How can one small binder satisfy a surface where acids and bases lie side by side? This site, on a Nudix hydrolase domain-containing protein from flowering plants (Mesangiospermae), combines a cluster of glutamates with several arginines and exposed tyrosines. A charge that suits one neighbour can repel the next.

Target sequence: MAVLVARQGRELQRYTSSGGRIVVGCIPYRVRGGEMEVLVITSQKGHGMMFPKGGWELDESMDEAARREALEEAGVRGETEPSLGCWYYKSRRYDKTYEGFMFPLRVTDELHQWPEMASRKRTWATVQQVMDGCQHGWMREALEQLVSRHAMMLQSAL

Starting binder sequence: QPLLTDEEHRRFMPVLEESVGKGLDEAIAEARNAGASEAFQRFLKELFHNSSKAFDRLEEAADEQ

The two are predicted to dock like this:
């Protein structure tokens, strides 16, 4: 029996049916004083509030991609947790749909220098600050999933 | 300032993503099957990575006000 070749699987794994890139990102987080904080970054122009994300690359799993984007864009390392889900979105300027997968990343290290530090700022924020300040609805939804998952985990430990 | 007008974005971005992204995927797979040098395979992966980051930058610029 022949093993399925990477070409077919690669195309299915890395591009949507409409030809858009599959995007992988993460929500870097920590718990301080019993409260969850998340690490947000600006766009490359230094504006707004978003989570690290980028195109899924060859020869990496999605969790490896999430960790790579966290390092490149936000200068942090950590441990990924199971995916929060998948969201569809479009560039407002052209007719392709992207599919974005978001992973929690429990931060273990913050680097003082990182690849995109010259163009991006990073800030630890509360969940409420992100809900108020992040203009990307799908990113807010992913954060809601993370908060809900953690609340359910705490409930089950009682 | 955006690098592309709205019309240029609509016209060229789908073509660039399909051509460059999928083309580099195919080239990398072919180079491996042919047993190309490790240095050449690394060059292709670096080229793919740089193009992916460029596409990410263009997407962010298009979505900003």
């Amino acid at each position: 029996m022949a093993v399925l070749v990477a070409r077919q699987g690669r195309e299915l794994q890395r591009y949507t049916s409409s030809g858009g890139r599959i995007v992988v990102g993460c929500i870097p987080y920590r718990v301080r004083g019993g409260e969850m904080e998340v690490l947000v970054i600006t766009s490359q122009k230094g504006h707004g509030m978003m989570f690290p994300k980028g195109g899924w690359e060859l020869d990496e799993s999605m969790d490896e991609a999430a960790r790579r984007e966290a390092l490149e864009e936000a200068g942090v390392r950590g441990e990924t947790e199971p995916s929060l889900g998948c969201w569809y979105y479009k560039s407002r300027r052209y007719d392709k749909t992207y599919e974005g997968f978001m992973f929690p990343l429990r931060v273990t290290d913050e680097l003082h220098q990182w690849p995109e530090m010259a163009s991006r700022k990073r800030t630890w924020a509360t969940v409420q600050q992100v809900m108020d300040g992040c203009q990307h609805g799908w990113m807010r939804e992913a954060l809601e999933q993370l908060v809900s998952r953690h609340a359910m985990m705490l409930q089950s430990a009682l | 300032q955006p690098l592309l007008t709205d019309e240029e974005h609509r016209r060229f971005m789908p073509v660039l993503e399909e051509s460059v992204g999928k083309g580099l995927d195919e080239a990398i797979a072919e180079a491996r099957n042919a047993g190309a040098s490790e240095a050449f395979q690394r060059f292709l992966k670096e080229l793919f990575h740089n193009s992916s980051k460029a596409f990410d930058r263009l997407e962010e610029a298009a979505d900003e006000q």

The 65-residue minibinder meets the site with two helices. Helix 1 runs past the target's Arg93, Tyr94 and Tyr15, while helix 2 offers Lys53 to the glutamate cluster and acids to target Arg21 and Arg120. Every structure here is computed, and every outcome rests on a predicted interface rather than a measured affinity. Each variant is made from the working design, the best so far, and compared with it.

## Positions 29 and 48

What follows from changing alanine 29 to aspartate and phenylalanine 48 to tyrosine? Predicted binding is stronger, and both mutations are kept. On helix 1, Asp29 forms a salt bridge with target Arg10, where alanine had no lasting partner. On helix 2, the ring stays against target Glu57 but trades Arg14 for Leu58. Either change could supply the gain.

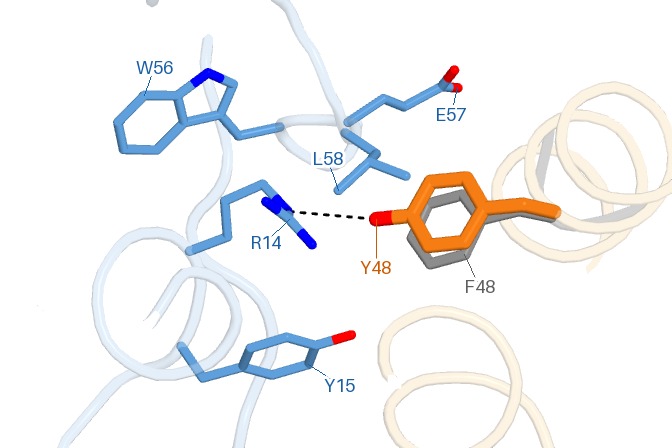
Phenylalanine 48 (old side chain, gray) to tyrosine (new, orange), with target residues including Arg14, Glu57 and Leu58 in blue. Throughout, dashed lines are the polar contacts of just the one model drawn; the discussion ignores those that don't recur across predictions.

## Position 64

Does shortening glutamate 64 to aspartate matter? The variant scores about level with the working design, which stays as it is. Late in helix 2, either acid hydrogen-bonds to target Ser43, and packing shifts from the target's Ser43 and Lys45 to His47.

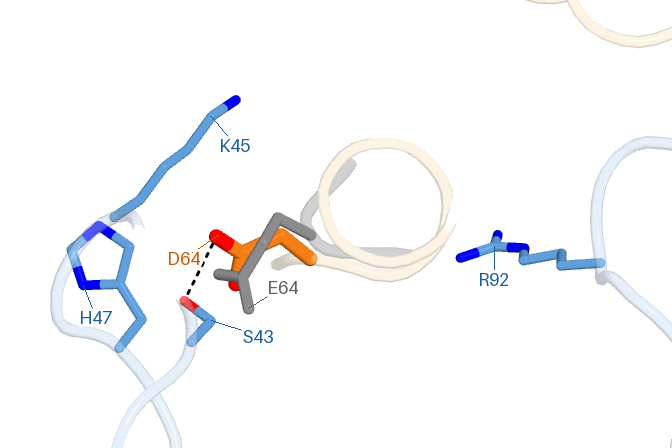
Glutamate 64 to aspartate, beside target Ser43, Lys45 and His47.

## Position 23

What does one methyl group do, in changing glycine 23 to alanine? The modelled interaction gets weaker. Neither residue at this helix 1 position keeps a target contact, yet binder Lys22 leaves target Tyr15 and binder Asp29 loses its salt bridge. The effect seems indirect, perhaps a shift in how the helix sits.

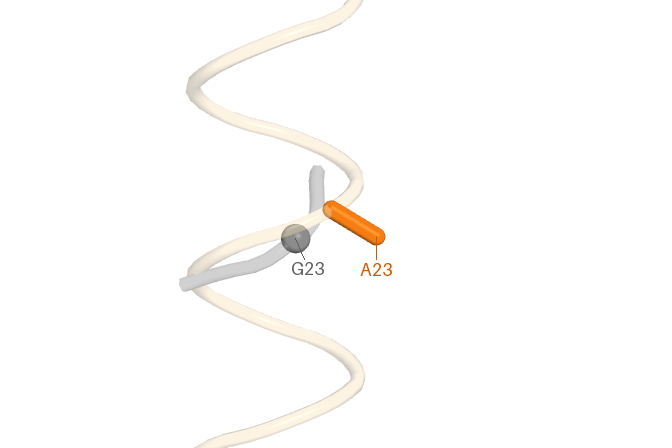
Glycine 23 to alanine, with no target residue near enough to draw.

## Positions 2 and 60

How does the binder take proline 2 to glutamate with glutamate 60 to tyrosine? It scores far below the working design and has no reliable placement. Pro2, in the opening loop, lay against target Arg93, while Glu60 paired with target Arg120. Replacing that acid with a bulky neutral ring is a plausible cause, though the proline may matter too.

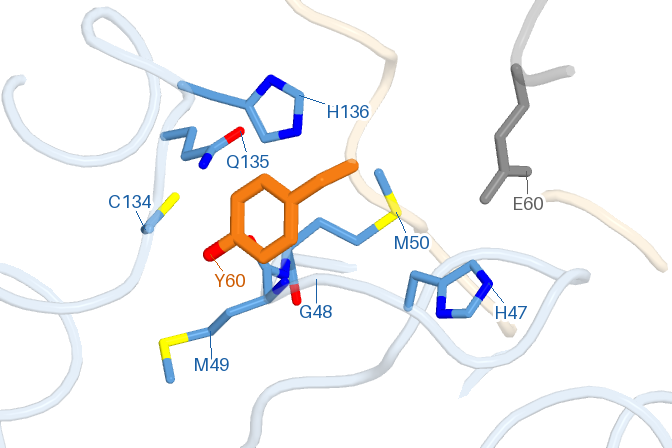
Glutamate 60 to tyrosine, laid onto the earlier design's pose near target His47 and Met50.

## Positions 52 and 57

What comes of serine 52 to arginine and arginine 57 to methionine, both on helix 2? The pair is expected to hurt. Ser52 hydrogen-bonded to target Glu57. Arginine instead bonds to the target's Glu11 and Tyr15, but brings positive charge close to its Arg21, which may outweigh those gains. Met57 preserves the packing against target Gln44.

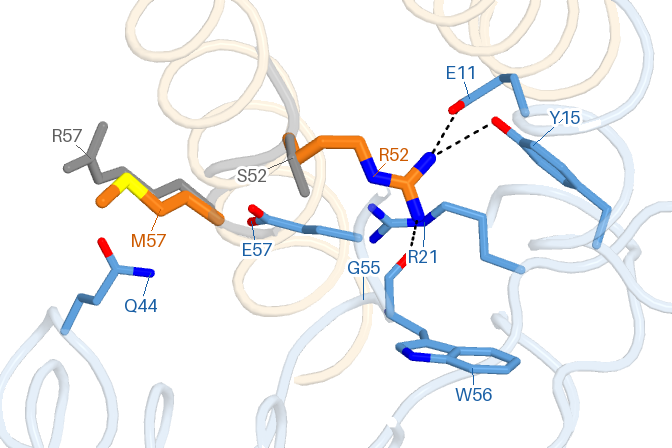
Serine 52 to arginine and arginine 57 to methionine, with target Glu11, Tyr15, Arg21, Gln44 and Glu57.

## Positions 2 and 55

What about proline 2 to aspartate with phenylalanine 55 to glutamate? Predicted binding is far weaker, and the binder's position becomes uncertain. Phe55 rested against target Arg21, which already pairs with binder Asp56 and Glu59, so a ring may serve better there than another acid. The loss of Pro2 clouds that inference.

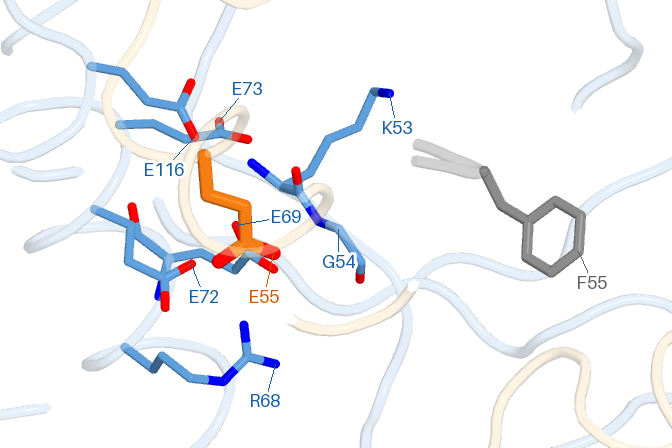
Phenylalanine 55 to glutamate, laid onto the earlier design's pose near target Lys53, Glu69 and Glu73.

## Positions 17 and 25

How does helix 1 respond to glutamate 17 to tyrosine and aspartate 25 to alanine? The modelled interaction gets much stronger, and this becomes the working design. Salt bridges to target Lys96 and Arg14 give way to packing: Tyr17 lies against the target's Tyr15, Arg21 and Tyr94, and Ala25 against its Glu11. Binder Met13 also meets target Tyr94. Exposed salt bridges compete with water, so a ring nestled among flat side chains may be worth more, although the two mutations are not separated here.

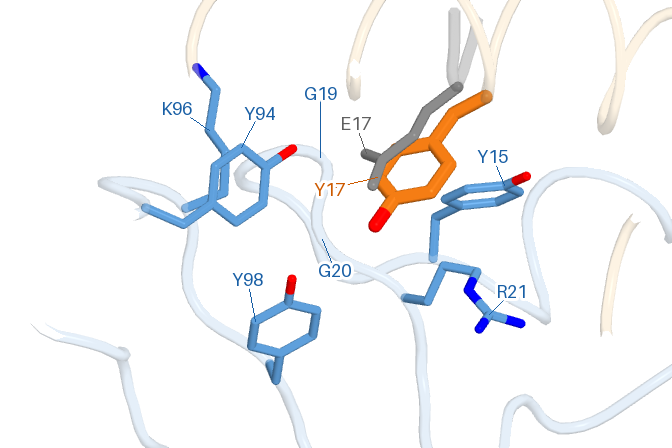
Glutamate 17 to tyrosine, among target Tyr15, Arg21, Tyr94, Lys96 and Tyr98.

## Positions 22 and 48

What happens with lysine 22 to tyrosine and tyrosine 48 to arginine? The variant scores far below the working design. Lys22 had packed against target Tyr15, and Tyr48 against target Glu57 and Leu58, with a hydrogen bond to the latter's backbone. No dependable arrangement emerges to show what replaces these contacts.

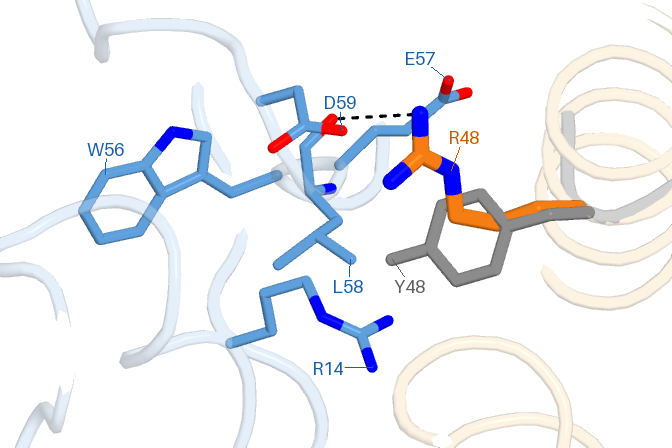
Tyrosine 48 to arginine, near target Arg14, Glu57, Leu58 and Asp59.

## Positions 6 and 32

Do aspartate 6 to glutamate and arginine 32 to tyrosine shift the balance? Predicted binding is about the same, and neither is kept. Early in helix 1, Glu6 still touches target Arg93 but lacks the salt bridge. At the far end, Tyr32 removes a positive charge near target Arg10 and meets target Arg7. Losses and gains may cancel.

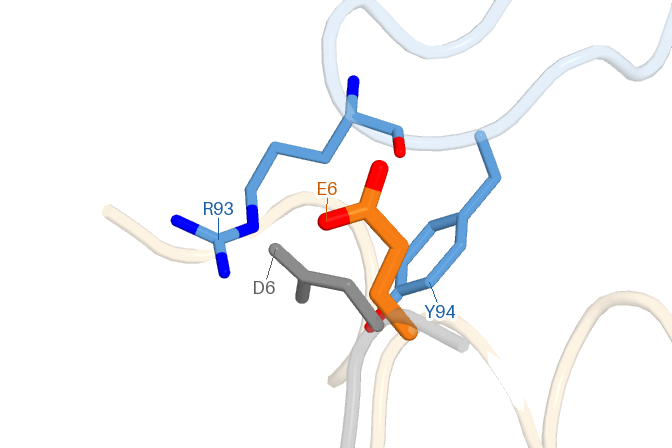
Aspartate 6 to glutamate, beside target Arg93 and Tyr94.

## Positions 17 and 57

What is the effect of tyrosine 17 to leucine with arginine 57 to asparagine? Together they are expected to hurt greatly. Leu17 holds none of the ring's contacts with target Tyr15, Arg21 and Tyr94, whereas Asn57 still reaches target Gln44, now through a hydrogen bond. This suggests that position 17 needs the ring's reach and flat face, beyond simple hydrophobicity.

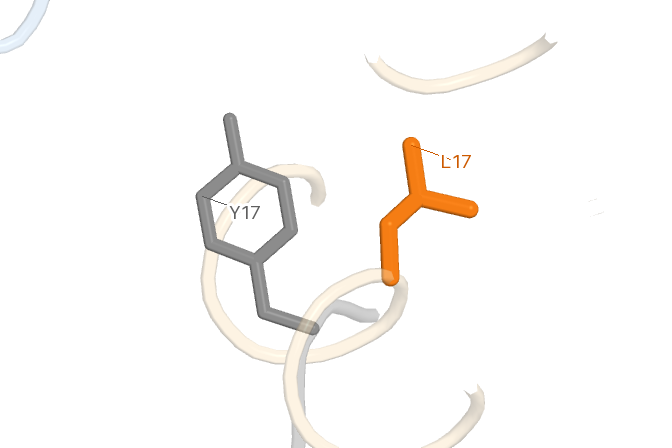
Tyrosine 17 to leucine, with the old binder laid onto the new pose and no target residue near enough to draw.

## Positions 9 and 29

How do histidine 9 to phenylalanine and aspartate 29 to glutamate fare? The modelled interaction is essentially unchanged, so the working design stands. Both mutations preserve the local chemistry: a ring still lies against target Tyr94, and an acid still pairs with target Arg10.

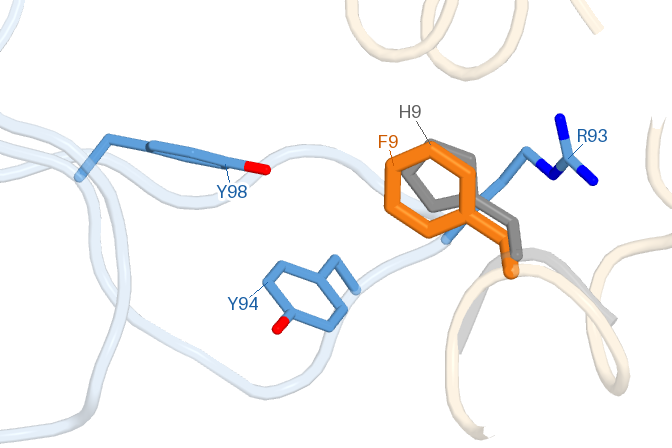
Histidine 9 to phenylalanine, with target Arg93, Tyr94 and Tyr98.

## Positions 56 and 60

What if helix 2 takes aspartate 56 to arginine and glutamate 60 to histidine? Predicted binding is much weaker, with no trustworthy bound arrangement. Asp56 sits near target Glu69 and Glu73, so a positive charge might look attractive. But it also pairs with target Arg21 and bonds to the backbone of Gly55, while Glu60 pairs with target Arg120. Those partnerships probably count for more than the nearby repulsion.

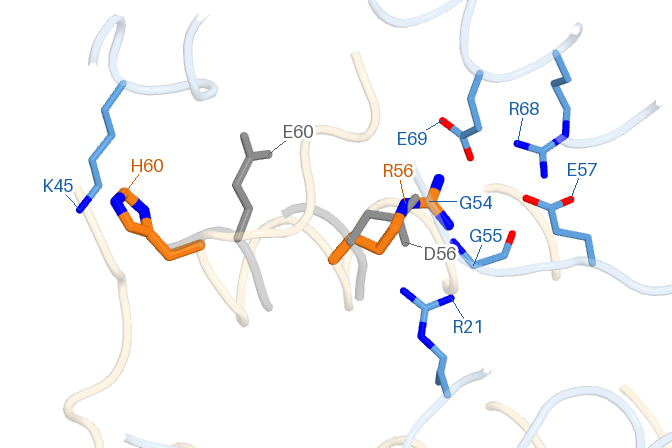
Aspartate 56 to arginine and glutamate 60 to histidine, laid onto the earlier design's pose near target Arg21, Gly55 and Glu69.

## Positions 6 and 55

Where do aspartate 6 to serine and phenylalanine 55 to leucine leave the binder? It scores far below the working design. Ser6 touches target Arg93 and Tyr94 but cannot form a salt bridge, and Leu55 only grazes target Arg21. Binder Met13 and Tyr17 also lose target Tyr94. An aromatic face may suit Arg21 better than leucine does, though either mutation could contribute.

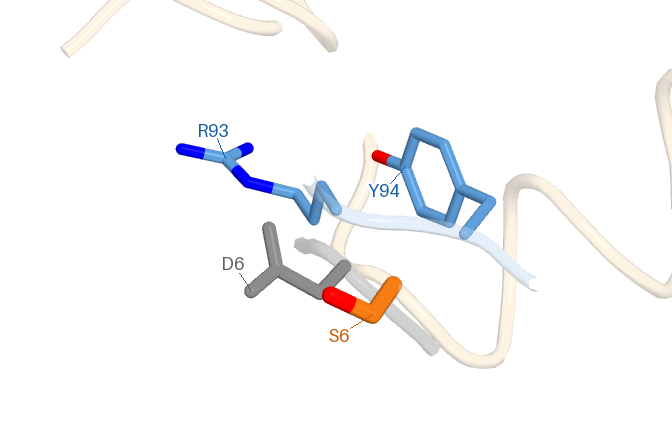
Aspartate 6 to serine, next to target Arg93 and Tyr94.

## Position 25

What does enlarging alanine 25 to tryptophan do? The modelled interaction gets weaker. Alanine touched only target Glu11, and tryptophan adds Arg14, Tyr15 and Leu58. Farther along the helix, however, binder Met13 and Tyr17 come away from target Tyr94. The bulk seems to win local contact at the expense of the helix's overall fit.

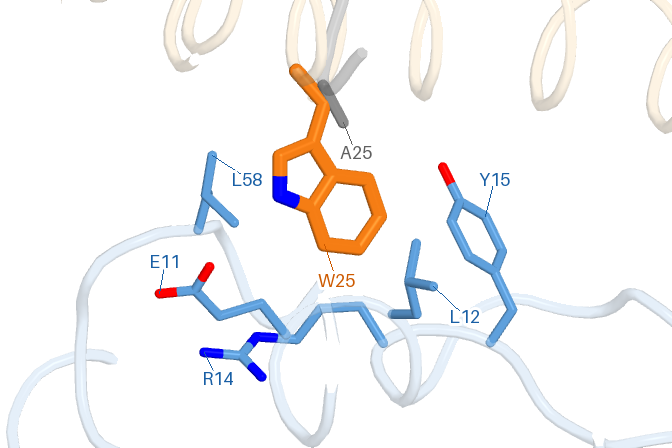
Alanine 25 to tryptophan, among target Glu11, Arg14, Tyr15 and Leu58.

## Arginines at 22 and 48

How does lysine 22 to arginine combine with tyrosine 48 to arginine? Predicted binding is far weaker. New salt bridges form, from Arg22 to target Glu11 and from Arg48 to target Asp59. Yet these positions give up packing against target Tyr15 and Glu57 and the bond to the Leu58 backbone, and binder Asp29 loses its own bridge. The added charge pairs apparently cannot repay what they displace.

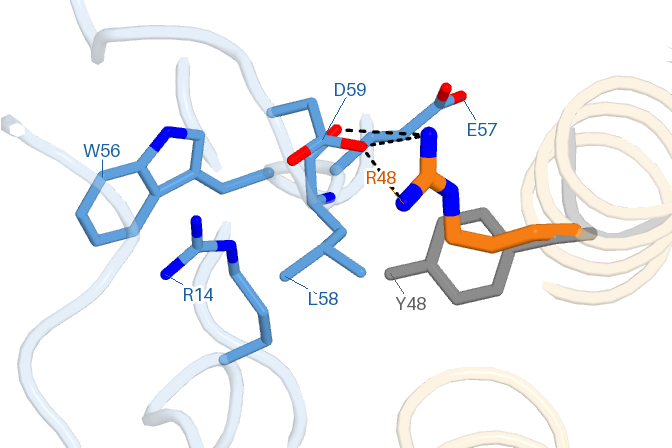
Tyrosine 48 to arginine, alongside target Glu57, Leu58 and Asp59.

## Position 60

What does a lone charge reversal, glutamate 60 to lysine, bring? It is expected to hurt badly, and the binder cannot be placed with confidence. Glu60 bonded to target Gln44, lay against Met50 and paired with Arg120, which lysine would probably repel. Here the loss belongs to this position alone, in keeping with the paired variants that put tyrosine or histidine there.

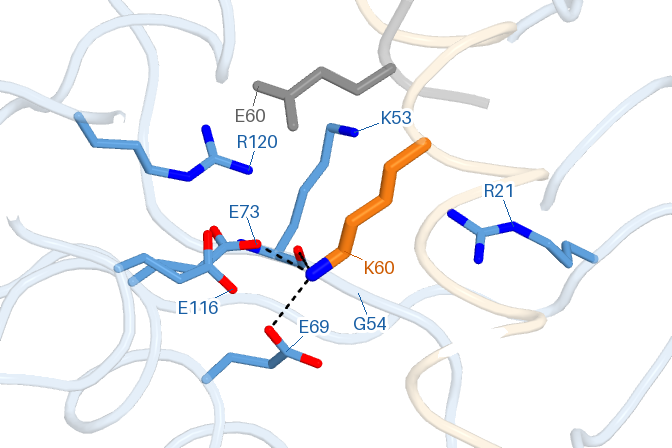
Glutamate 60 to lysine, with target Arg21, Glu73, Glu116 and Arg120.

## Positions 17 and 48

What results from tyrosine 17 to glutamate plus tyrosine 48 to arginine? The variant scores far below the working design, and its placement is unresolved. One ring had met target Tyr15, Arg21 and Tyr94, the other target Glu57 and Leu58. Removing both presumably loosens both helices, but their shares cannot be separated.

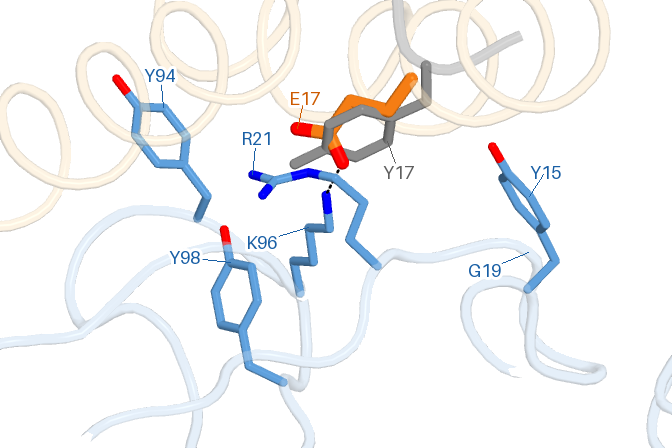
Tyrosine 17 to glutamate, near target Tyr15, Arg21 and Tyr94.

## Position 26

How does reversing a charge on helix 1, glutamate 26 to arginine, turn out? Predicted binding is stronger, and the mutation joins the working design. Glutamate had no persistent contact, while arginine packs against target Glu11. A positive side chain plausibly suits that acidic neighbour, although no salt bridge appears.

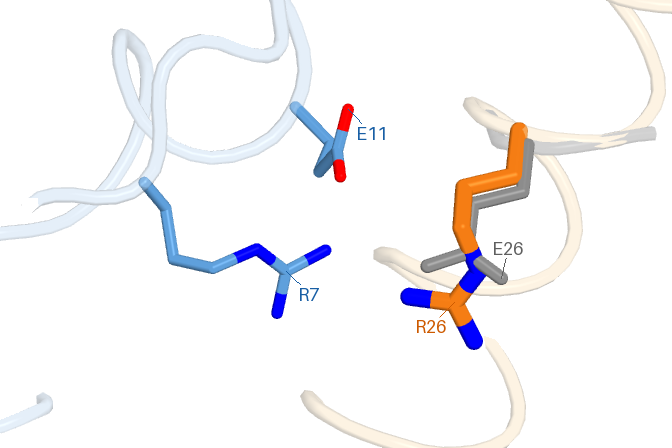
Glutamate 26 to arginine, with target Arg7 and Glu11.

## Positions 9 and 17

What do histidine 9 to tyrosine and tyrosine 17 to glutamate do together? The modelled interaction gets weaker. Tyr9 lies against target Tyr94 as histidine did. Glu17 still touches target Tyr15 and Arg21, but loses Tyr94 and a hydrogen bond to Tyr98. Since position 9 appeared to tolerate another ring, position 17 is the likelier cause.

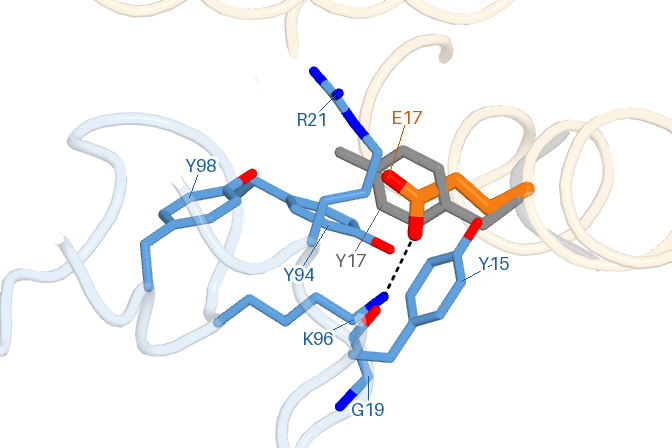
Tyrosine 17 to glutamate, amid target Tyr15, Arg21, Tyr94 and Tyr98.

## What the target asks of a binder

The best design overall scores far above the start. It carries glutamate 17 to tyrosine, aspartate 25 to alanine, glutamate 26 to arginine, alanine 29 to aspartate and phenylalanine 48 to tyrosine.

Final sequence: QPLLTDEEHRRFMPVLYESVGKGLARAIDEARNAGASEAFQRFLKELYHNSSKAFDRLEEAADEQ

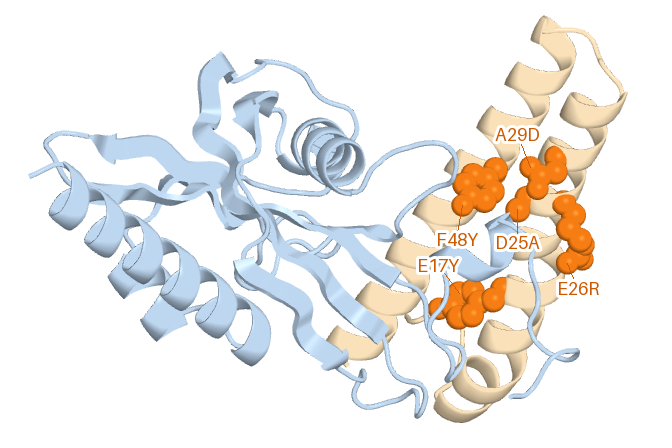
The whole final complex, with the target pale blue, the binder pale orange and the side chains that differ from the start as orange spheres.

On helix 1, the predictions favor tyrosine at 17, set among the target's Tyr15, Arg21, Tyr94 and Tyr98. They also favor glycine at 23, a small residue at 25, arginine at 26 beside target Glu11, and an acid of either length at 29 for target Arg10.

On helix 2, they favor glutamate at 60 for target Arg120. Paired mutations give less direct support for tyrosine at 48 against target Glu57 and Leu58, serine at 52, and phenylalanine at 55 with aspartate at 56 around target Arg21. Binder Lys53 pairs with the glutamate cluster but is never varied, and position 64 accepts either acid.

The changes to avoid, by these predictions, are a positive charge at 60, added bulk at 23 or a large ring at 25, and the exchange of well-seated aromatic rings for leucine or charged side chains, even where a new salt bridge is on offer.